Design review of a minibinder against a DUF370 protein

The target is a DUF370 domain-containing protein, possibly one domain of a longer chain. Its binding site combines an exposed strand edge, a hydrophobic patch between sheet and helix, and a rim rich in glutamates.

Target sequence: MFLHIGADVEIRLKDLVGIFDMKSMEDSKITTEFLKVAREEGFVCVVSKDDIKTIIITEEKGRNVVYLSPISSATLQKRIHLLSDLSIIN

Starting minibinder, 92 residues: DMNTMILYKLFDPPFPGMIVFVSKYKVSIQTKKNLTRIGRRAVTNVVRGLIEEARREGEPQELVEKYERELEEYEEEFDEIEELIEEEEALQ

Folding the sequences together gives this model.
């Protein structure tokens, strides 16, 4: 099962570690610093340079990736819920 | 849960609605190590910055000492998390 997170980027649902709402990022010094450190260590993948709405952390083939997605956290939650229902059928 | 505790420390708990989803699957030891390392650096950098700013601004020594105690508490919490991760790794 794949989750679309913007542009042509998809991630496997089982690789998903966490999804975090970006909207309050500018109000959190710790969140801002976390992303700065993650970028310095080479974990960050920018899906789109447009309005970033969601931070998505994965583990893919033993490697962590921190995606910066233009898709809202609410939209991603809906997609995950629908995919989870389909995986029960599988 | 350790994954939940690490995520809360990384993203400043007063964030309303910040954590939207946390995986139901077990997170690997390497992921725990990576997130803990990044989180420790982020928290430590921020709190040390607050201490430096407080000293520069001439804030009361009591406030500076409060931040210093908070930094020590954070370092102890991260040390405990790292010890738990190492113990889990040794059992594999």
């Amino acid at each position: 099962m794949f989750l679309h997170i913007g542009a042509d980027v998809e991630i496997r649902l089982k690789d998903l570690v966490g999804i975090f709402d970006m909207k309050s990022m500018e109000d959190s010094k710790i969140t801002t610093e976390f992303l700065k450190v993650a970028r310095e260590e080479g974990f960050v993948c920018v899906v789109s340079k447009d309005d970033i709405k969601t931070i998505i952390i994965t583990e893919e083939k033993g490697r962590n990736v921190v995606y910066l997605s233009p898709i809202s956290s609410a939209t991603l939650q809906k997609r995950i819920h629908l995919l989870s229902d389909l995986s029960i059928i599988n | 849960d350790m994954n939940t505790m690490i995520l809360y420390k990384l993203f400043d708990p007063p964030f309303p609605g910040m954590i939207v989803f946390v995986s139901k699957y077990k997170v690997s030891i390497q992921t725990k190590k990576n997130l803990t390392r990044i989180g420790r650096r982020a928290v430590t950098n921020v709190v040390r910055g607050l201490i430096e700013e407080a000293r520069r601004e001439g804030e009361p020594q009591e406030l500076v000492e409060k931040y210093e105690r908070e930094l020590e508490e954070y370092e102890e919490e991260f040390d405990e998390i790292e010890e738990l991760i190492e113990e889990e790794e040794a059992l594999q």

All structures and binding effects described here are computed, not measured.

At the start, binder residues Met18 to Ser23 pair with the target backbone at Val17, Ile19 and Asp21. The binder's first helix covers target Phe20 and Phe34, and its second runs along target Glu33, Val37 and Glu41. Each mutant is made from and compared with the baseline, the best design so far. Mutated positions are always the binder's, and the residues they touch are the target's.

S23H/Y25W/T31K changes Ser23, which hydrogen-bonds to the Leu16 and Val17 backbones, Tyr25, which rests on Lys14, and Thr31, which bonds to Glu59 and Asn64. As modeled, it appears to impair binding severely. Lys31 reaches the Thr58 backbone, but the bonds to Leu16, Glu59 and Asn64 disappear, suggesting that small hydroxyl side chains fit here better.

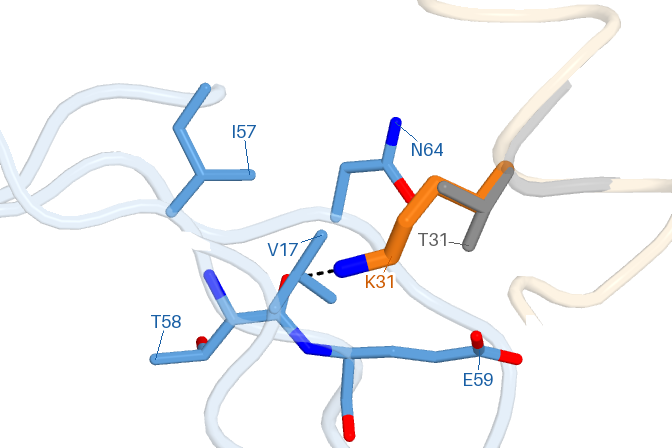
T31K near target Thr58, Glu59 and Asn64, with the old side chain gray, the new one orange and target residues blue. Dashes in these pictures mark polar contacts in a single prediction; only those that persist from model to model count as bonds in the text.

F11Y/F15L/I38D alters Phe11 on target Phe20, Thr31 and Phe34, Phe15 on target Ser28, and Ile38 among Phe34, Val37, Ala38 and Phe43. By the model's reckoning, this is a far weaker binder. No reliable pose emerges, though burying an aspartate among hydrophobic residues is a plausible cost.

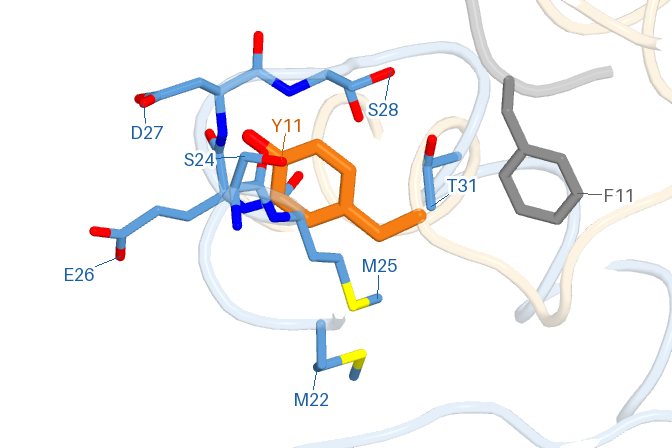
F11Y overlaid on the baseline pose, near target Met25, Ser28 and Thr31.

L10Q/S28F/R37M replaces Leu10 against Phe34, Ser28 bonded to Glu59, and Arg37 salt-bridged to Glu41. It is expected to weaken binding greatly. The binder cannot be placed with confidence, so no contacts explain the loss.

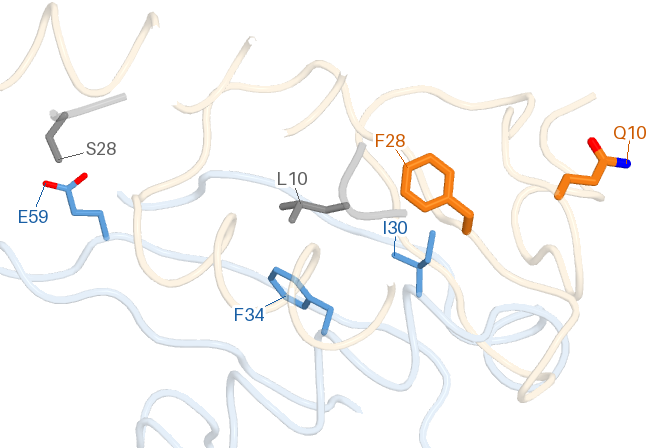
L10Q and S28F overlaid on the baseline pose, with target Ile30, Phe34 and Glu59.

Y25N/L35H/L50D changes Tyr25 on Lys14, Leu35 on Ile57, and Leu50, which grazes Lys29. Modeled binding is impaired. Asn25 gains hydrogen bonds to the target backbone and Asp50 a salt bridge to Lys29, but His35 scarcely reaches Ile57. The polar gains probably cannot repay the lost hydrophobic packing.

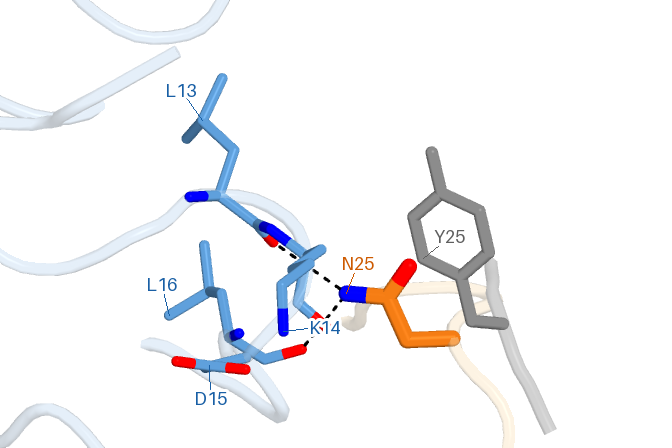
Y25N with target Leu13, Lys14 and Leu16.

F11D/R41Y/V43I changes Phe11 on the hydrophobic patch, Arg41, which pairs with Glu40 and Glu41, and Val43, which brushes Ile30. The model makes this a much weaker binder. The pose shifts, Asp11 holds no contact, Tyr41 keeps only Val37, and binder Val20 unpairs from Ile19. Charge on the patch and missing salt bridges may both contribute.

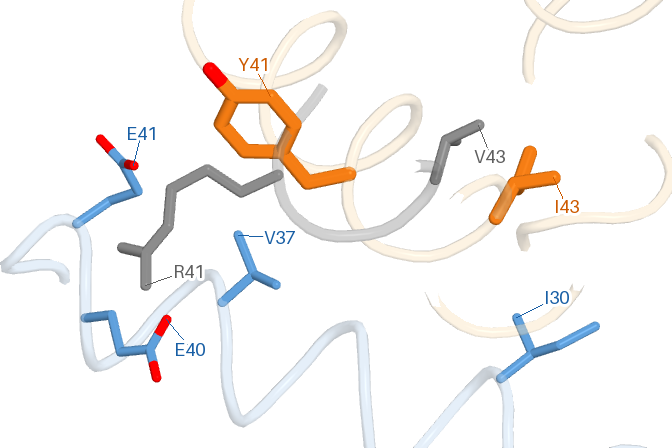
R41Y and V43I with target Ile30, Val37, Glu40 and Glu41.

F15Y/I19Y/L35K replaces side chains lying against target Ser28, Phe20 and Ile57, respectively. Binding is expected to fall sharply. There is no dependable pose, but lysine, like histidine before it, may be too polar for position 35.

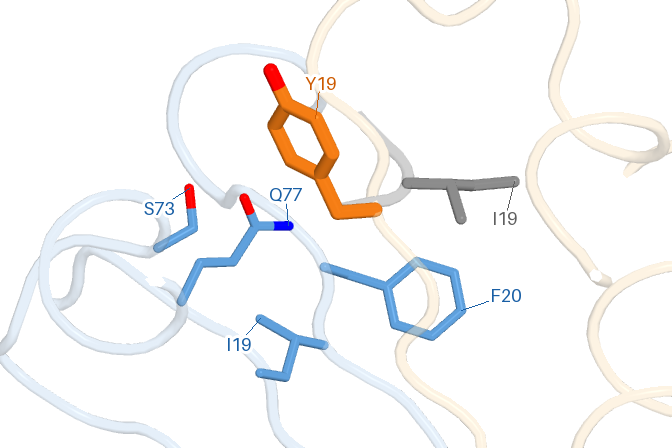
I19Y with target Ile19, Phe20, Ser73 and Gln77.

F15K/N34I/R37V alters Phe15 on target Ser28, Asn34 on Phe43 and Asn64, and Arg37 opposite Glu41. In the model, it appears to impair binding. Lys15 moves to Ser24, Ile34 packs without bonding to Asn64, and binder Val37 loses touch with the target. The missing polar links are a likely cost.

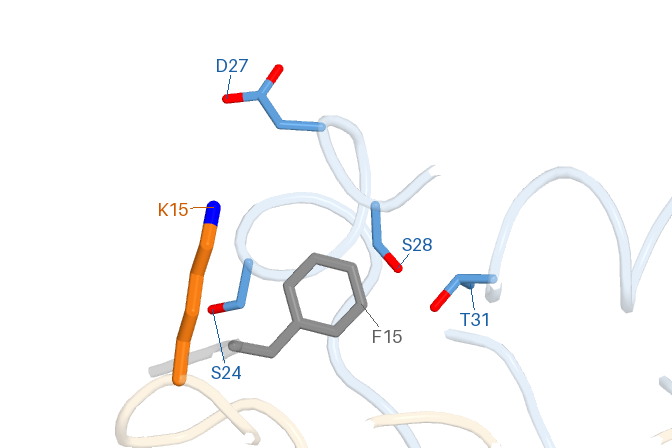
F15K with target Ser24, Asp27, Ser28 and Thr31.

L10W/R37H/R41Y changes Leu10 on Phe34 and the arginines facing Glu40 and Glu41. The mutant is computed to bind far more weakly. Its placement is uncertain, although removing positive charge beside an acidic rim could well hurt.

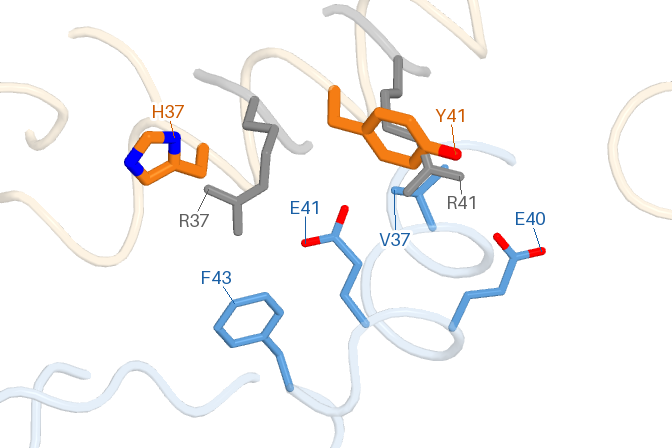
R41Y and R37H overlaid on the baseline pose, with target Val37, Glu40 and Glu41.

T31E/I38V/A42F changes Thr31, bonded to Glu59 and Asn64, Ile38 on the patch, and Ala42 against Glu33 and Phe34. It is expected to weaken binding. Phe42 adds contacts with Met22 and Ile30, but Val38 loses Phe34, and Glu31 sits close to Glu59, where repulsion is likely.

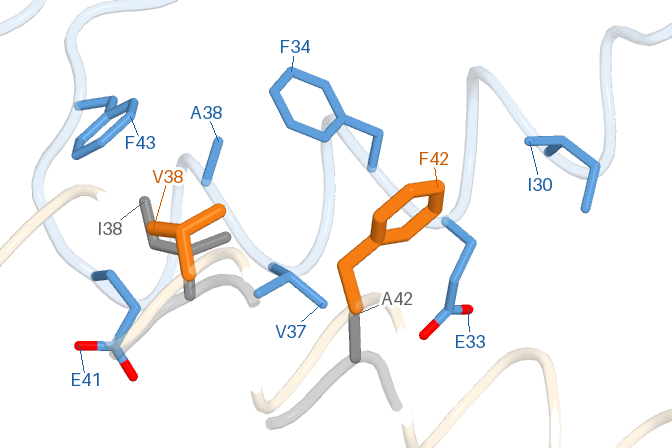
I38V and A42F with target Glu33, Phe34, Val37 and Phe43.

G17A/V20T/S23Q alters Gly17, which skims Asp21, and Val20 and Ser23, which pair with target Ile19 and Val17. Modeled binding appears essentially unaffected, and the baseline stays. Neither Thr20 nor Gln23 keeps a stable contact, so the contacts do not explain this tolerance.

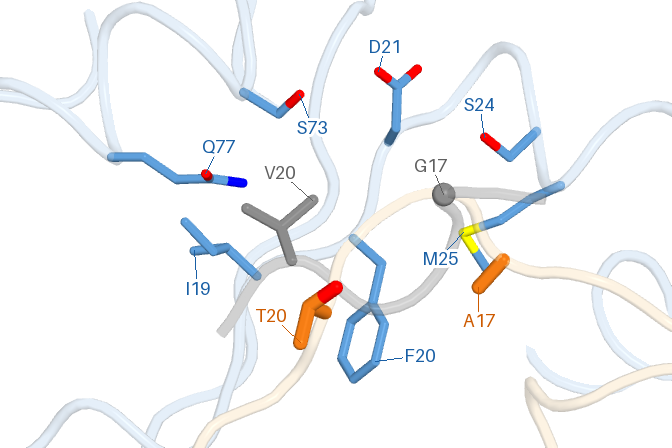
V20T and G17A with target Ile19, Asp21, Ser24 and Gln77.

F21Y/V46Y/V47I changes Phe21 on target Leu16 and Ile19, Val46 on Lys29, Ile30 and Glu33, and Val47, which has no lasting contact. By the model's reckoning, it is a stronger binder, and it becomes the baseline. Tyr21 keeps the strand pairing and also reaches Ile80, while Tyr46 lies on Lys29 and Ile30. Binder Pro14 now bonds through its backbone to target Thr31 and covers Phe34. The gain may come from either tyrosine or from this repacking.

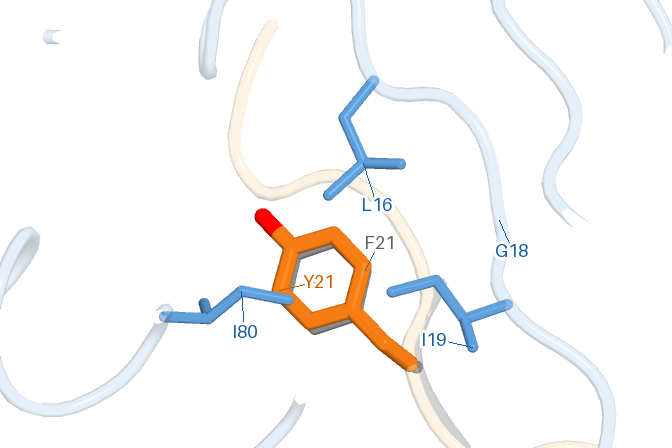
F21Y with target Leu16, Ile19 and Ile80.

M18Q/Y46V/R69K changes Met18 on target Met22 and Thr31, Tyr46 on Lys29 and Ile30, and the noncontacting Arg69. It is expected to weaken binding. Gln18 retains the backbone bond to Asp21 but loses its packing, and Val46 resumes its earlier contacts. Position 18 may need a nonpolar side chain.

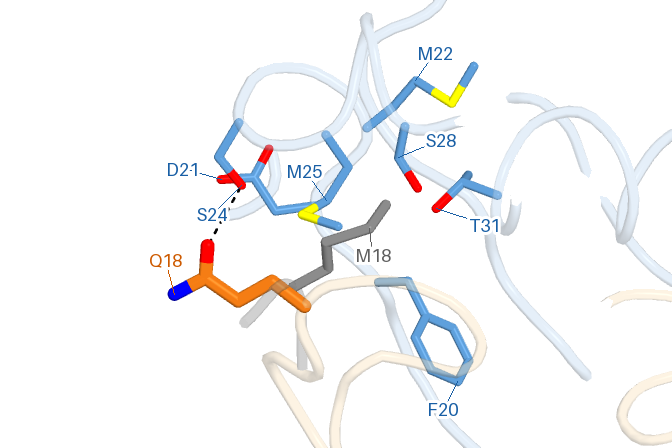
M18Q with target Asp21, Met22 and Thr31.

F11L/F15W/V27F alters Phe11 on Val17, Phe20 and Ile57, Val27 on Val17, and Phe15, which in this baseline nestles among target Phe20, Thr31, Phe34, Ile55 and Ile57. Modeled binding is badly impaired. Trp15 lies instead against Lys23 and Asp27, perhaps because it is too bulky for the pocket.

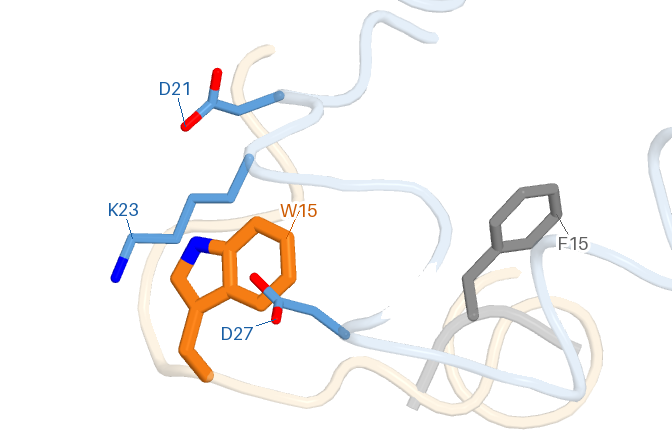
F15W, with the old binder overlaid on the new pose, near target Asp21, Lys23 and Asp27.

F15M/Y21L/I38L changes Phe15 in that pocket, Tyr21 on target Leu16, Ile19 and Ile80, and Ile38 on Phe34, Val37 and Phe43. The model rates it a weaker binder. Both leucines stay packed, but Met15 finds no stable contact, suggesting that hydrophobicity alone does not replace the ring's shape.

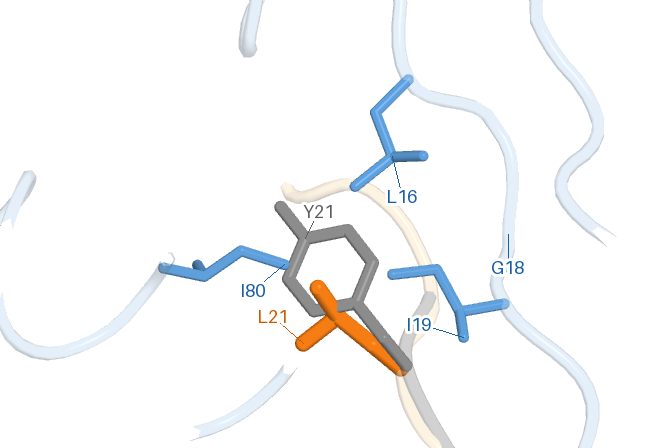
Y21L with target Leu16, Ile19 and Ile80.

Y21R/I38R/A42I replaces the same Tyr21 and Ile38, plus Ala42 against Glu33 and Phe34. It is expected to weaken binding drastically. No trustworthy pose results, possibly because both arginines bring charge to nonpolar surfaces.

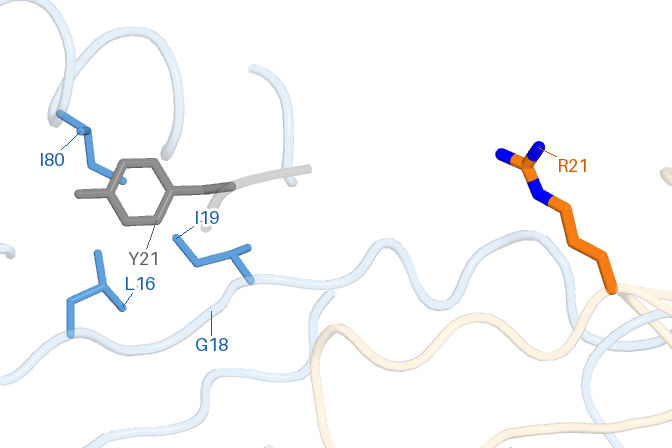
Y21R overlaid on the baseline pose, with target Leu16, Ile19 and Ile80.

Y25D/Y46V/R69K removes the rings lying on Lys14 and on Lys29 and Ile30, and again changes the noncontacting Arg69. As modeled, it appears to impair binding. Asp25 forms no lasting contact with Lys14 despite its charge, and binder Pro14 lets go of the target. Both mutants carrying Y46V/R69K fare worse, which hints at a role for Tyr46 without isolating it.

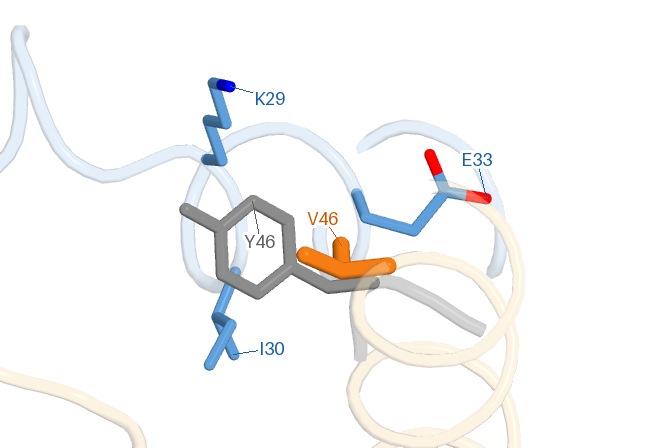
Y46V with target Lys29, Ile30 and Glu33.

F11Y/P16L/V20I changes Phe11 on Val17, Phe20 and Ile57, Pro16, which grazes target Thr31, and Val20 on the strand edge. The computed result is a far weaker binder. Ile20 stays paired, but Tyr11 moves to Phe34, and binder Leu16 settles on Phe20 and Phe34 as binder Phe15 loses Phe20. The new leucine may compete for the pocket.

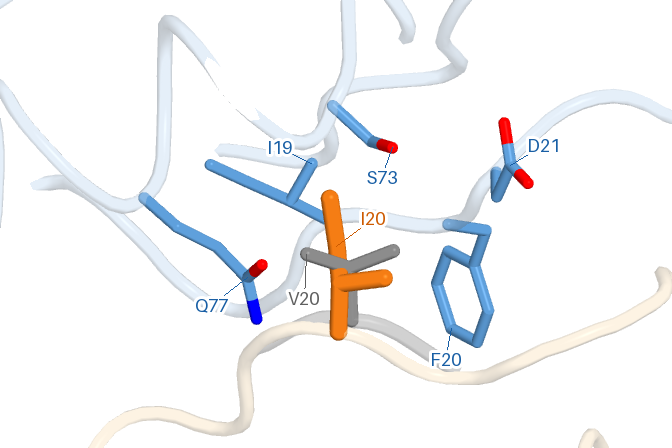
V20I with target Ile19, Phe20, Ser73 and Gln77.

P13L/P14L/S28A alters Pro13, which brushes Ile30, Pro14 on target Thr31 and Phe34, and Ser28, bonded to Glu59. It is expected to improve binding and becomes the baseline. The leucines keep the prolines' contacts, and Ala28 keeps only the backbone bond. Binder Met18 gains Phe20 and Met25, and binder Leu35 gains Phe34. Removing prolines may let the first helix form more regularly and help its neighbors settle.

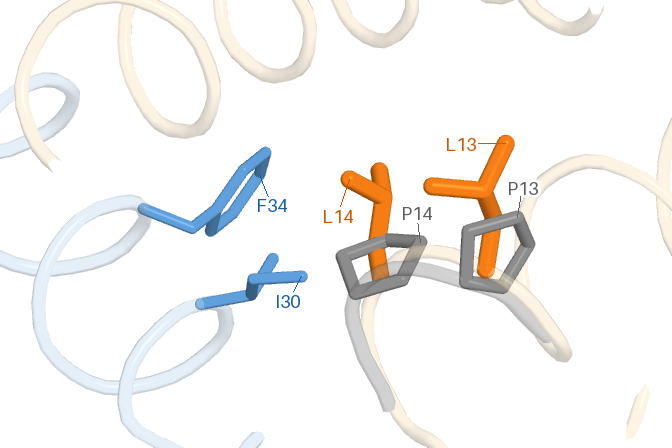
P14L and P13L with target Ile30 and Phe34.

F11L/A42K/N45H changes Phe11 on Phe20, Ala42 on Glu33 and Phe34, and Asn45, bonded to Glu33. Modeled binding is severely impaired. Leu11 and Lys42 keep the same partners, with no new salt bridge, while His45 disengages and binder Leu35 loses Ile57. Crowding at 42 and the missing hydrogen bond are plausible causes.

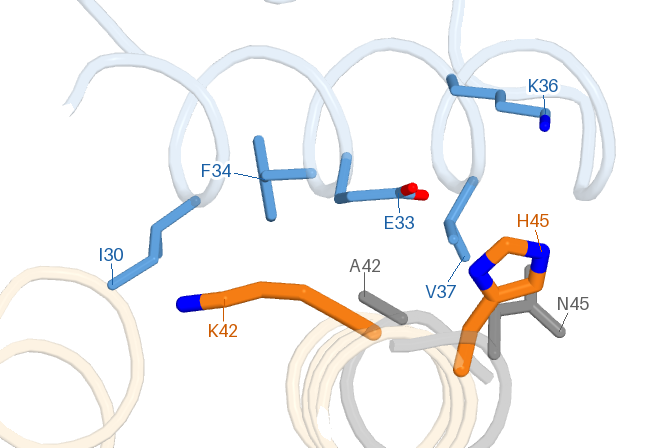
A42K and N45H with target Glu33, Phe34 and Val37.

The best design carries P13L/P14L/F21Y/S28A/V46Y/V47I and is predicted to bind far better than the start, with a confidently modeled interface.

Final sequence: DMNTMILYKLFDLLFPGMIVYVSKYKVAIQTKKNLTRIGRRAVTNYIRGLIEEARREGEPQELVEKYERELEEYEEEFDEIEELIEEEEALQ

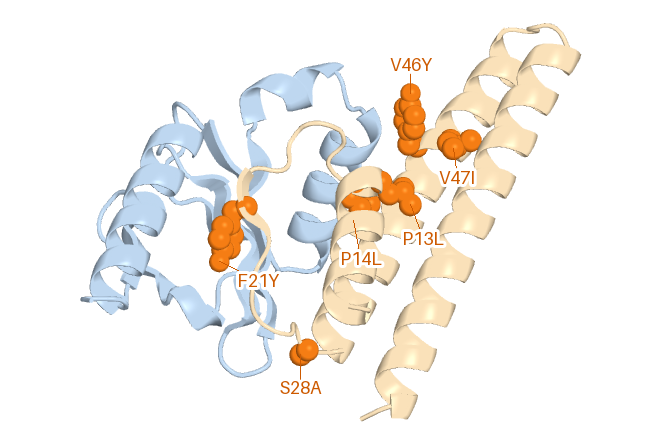
The final complex, with the target pale blue, the binder pale orange and side chains that differ from the start as orange spheres.

The predictions favor a binder that pairs with the target's strand edge and covers target Phe20, Phe34 and Ile57 with well-fitted nonpolar side chains. On the binder, that means phenylalanine at 11 and 15, methionine at 18, and aliphatic residues at 14, 35 and 38, flanked by tyrosines at 21, 25 and 46. At the rim, they favor the hydrogen bonds of binder Thr31, Asn34 and Asn45 and the salt bridges of Arg37 and Arg41. Because mutations came in groups, each preference is an inference. The changes to avoid are charged or strongly polar residues at binder positions 11, 21, 35 and 38, an acid facing target Glu59, and extra bulk at binder positions 15, 16 and 42.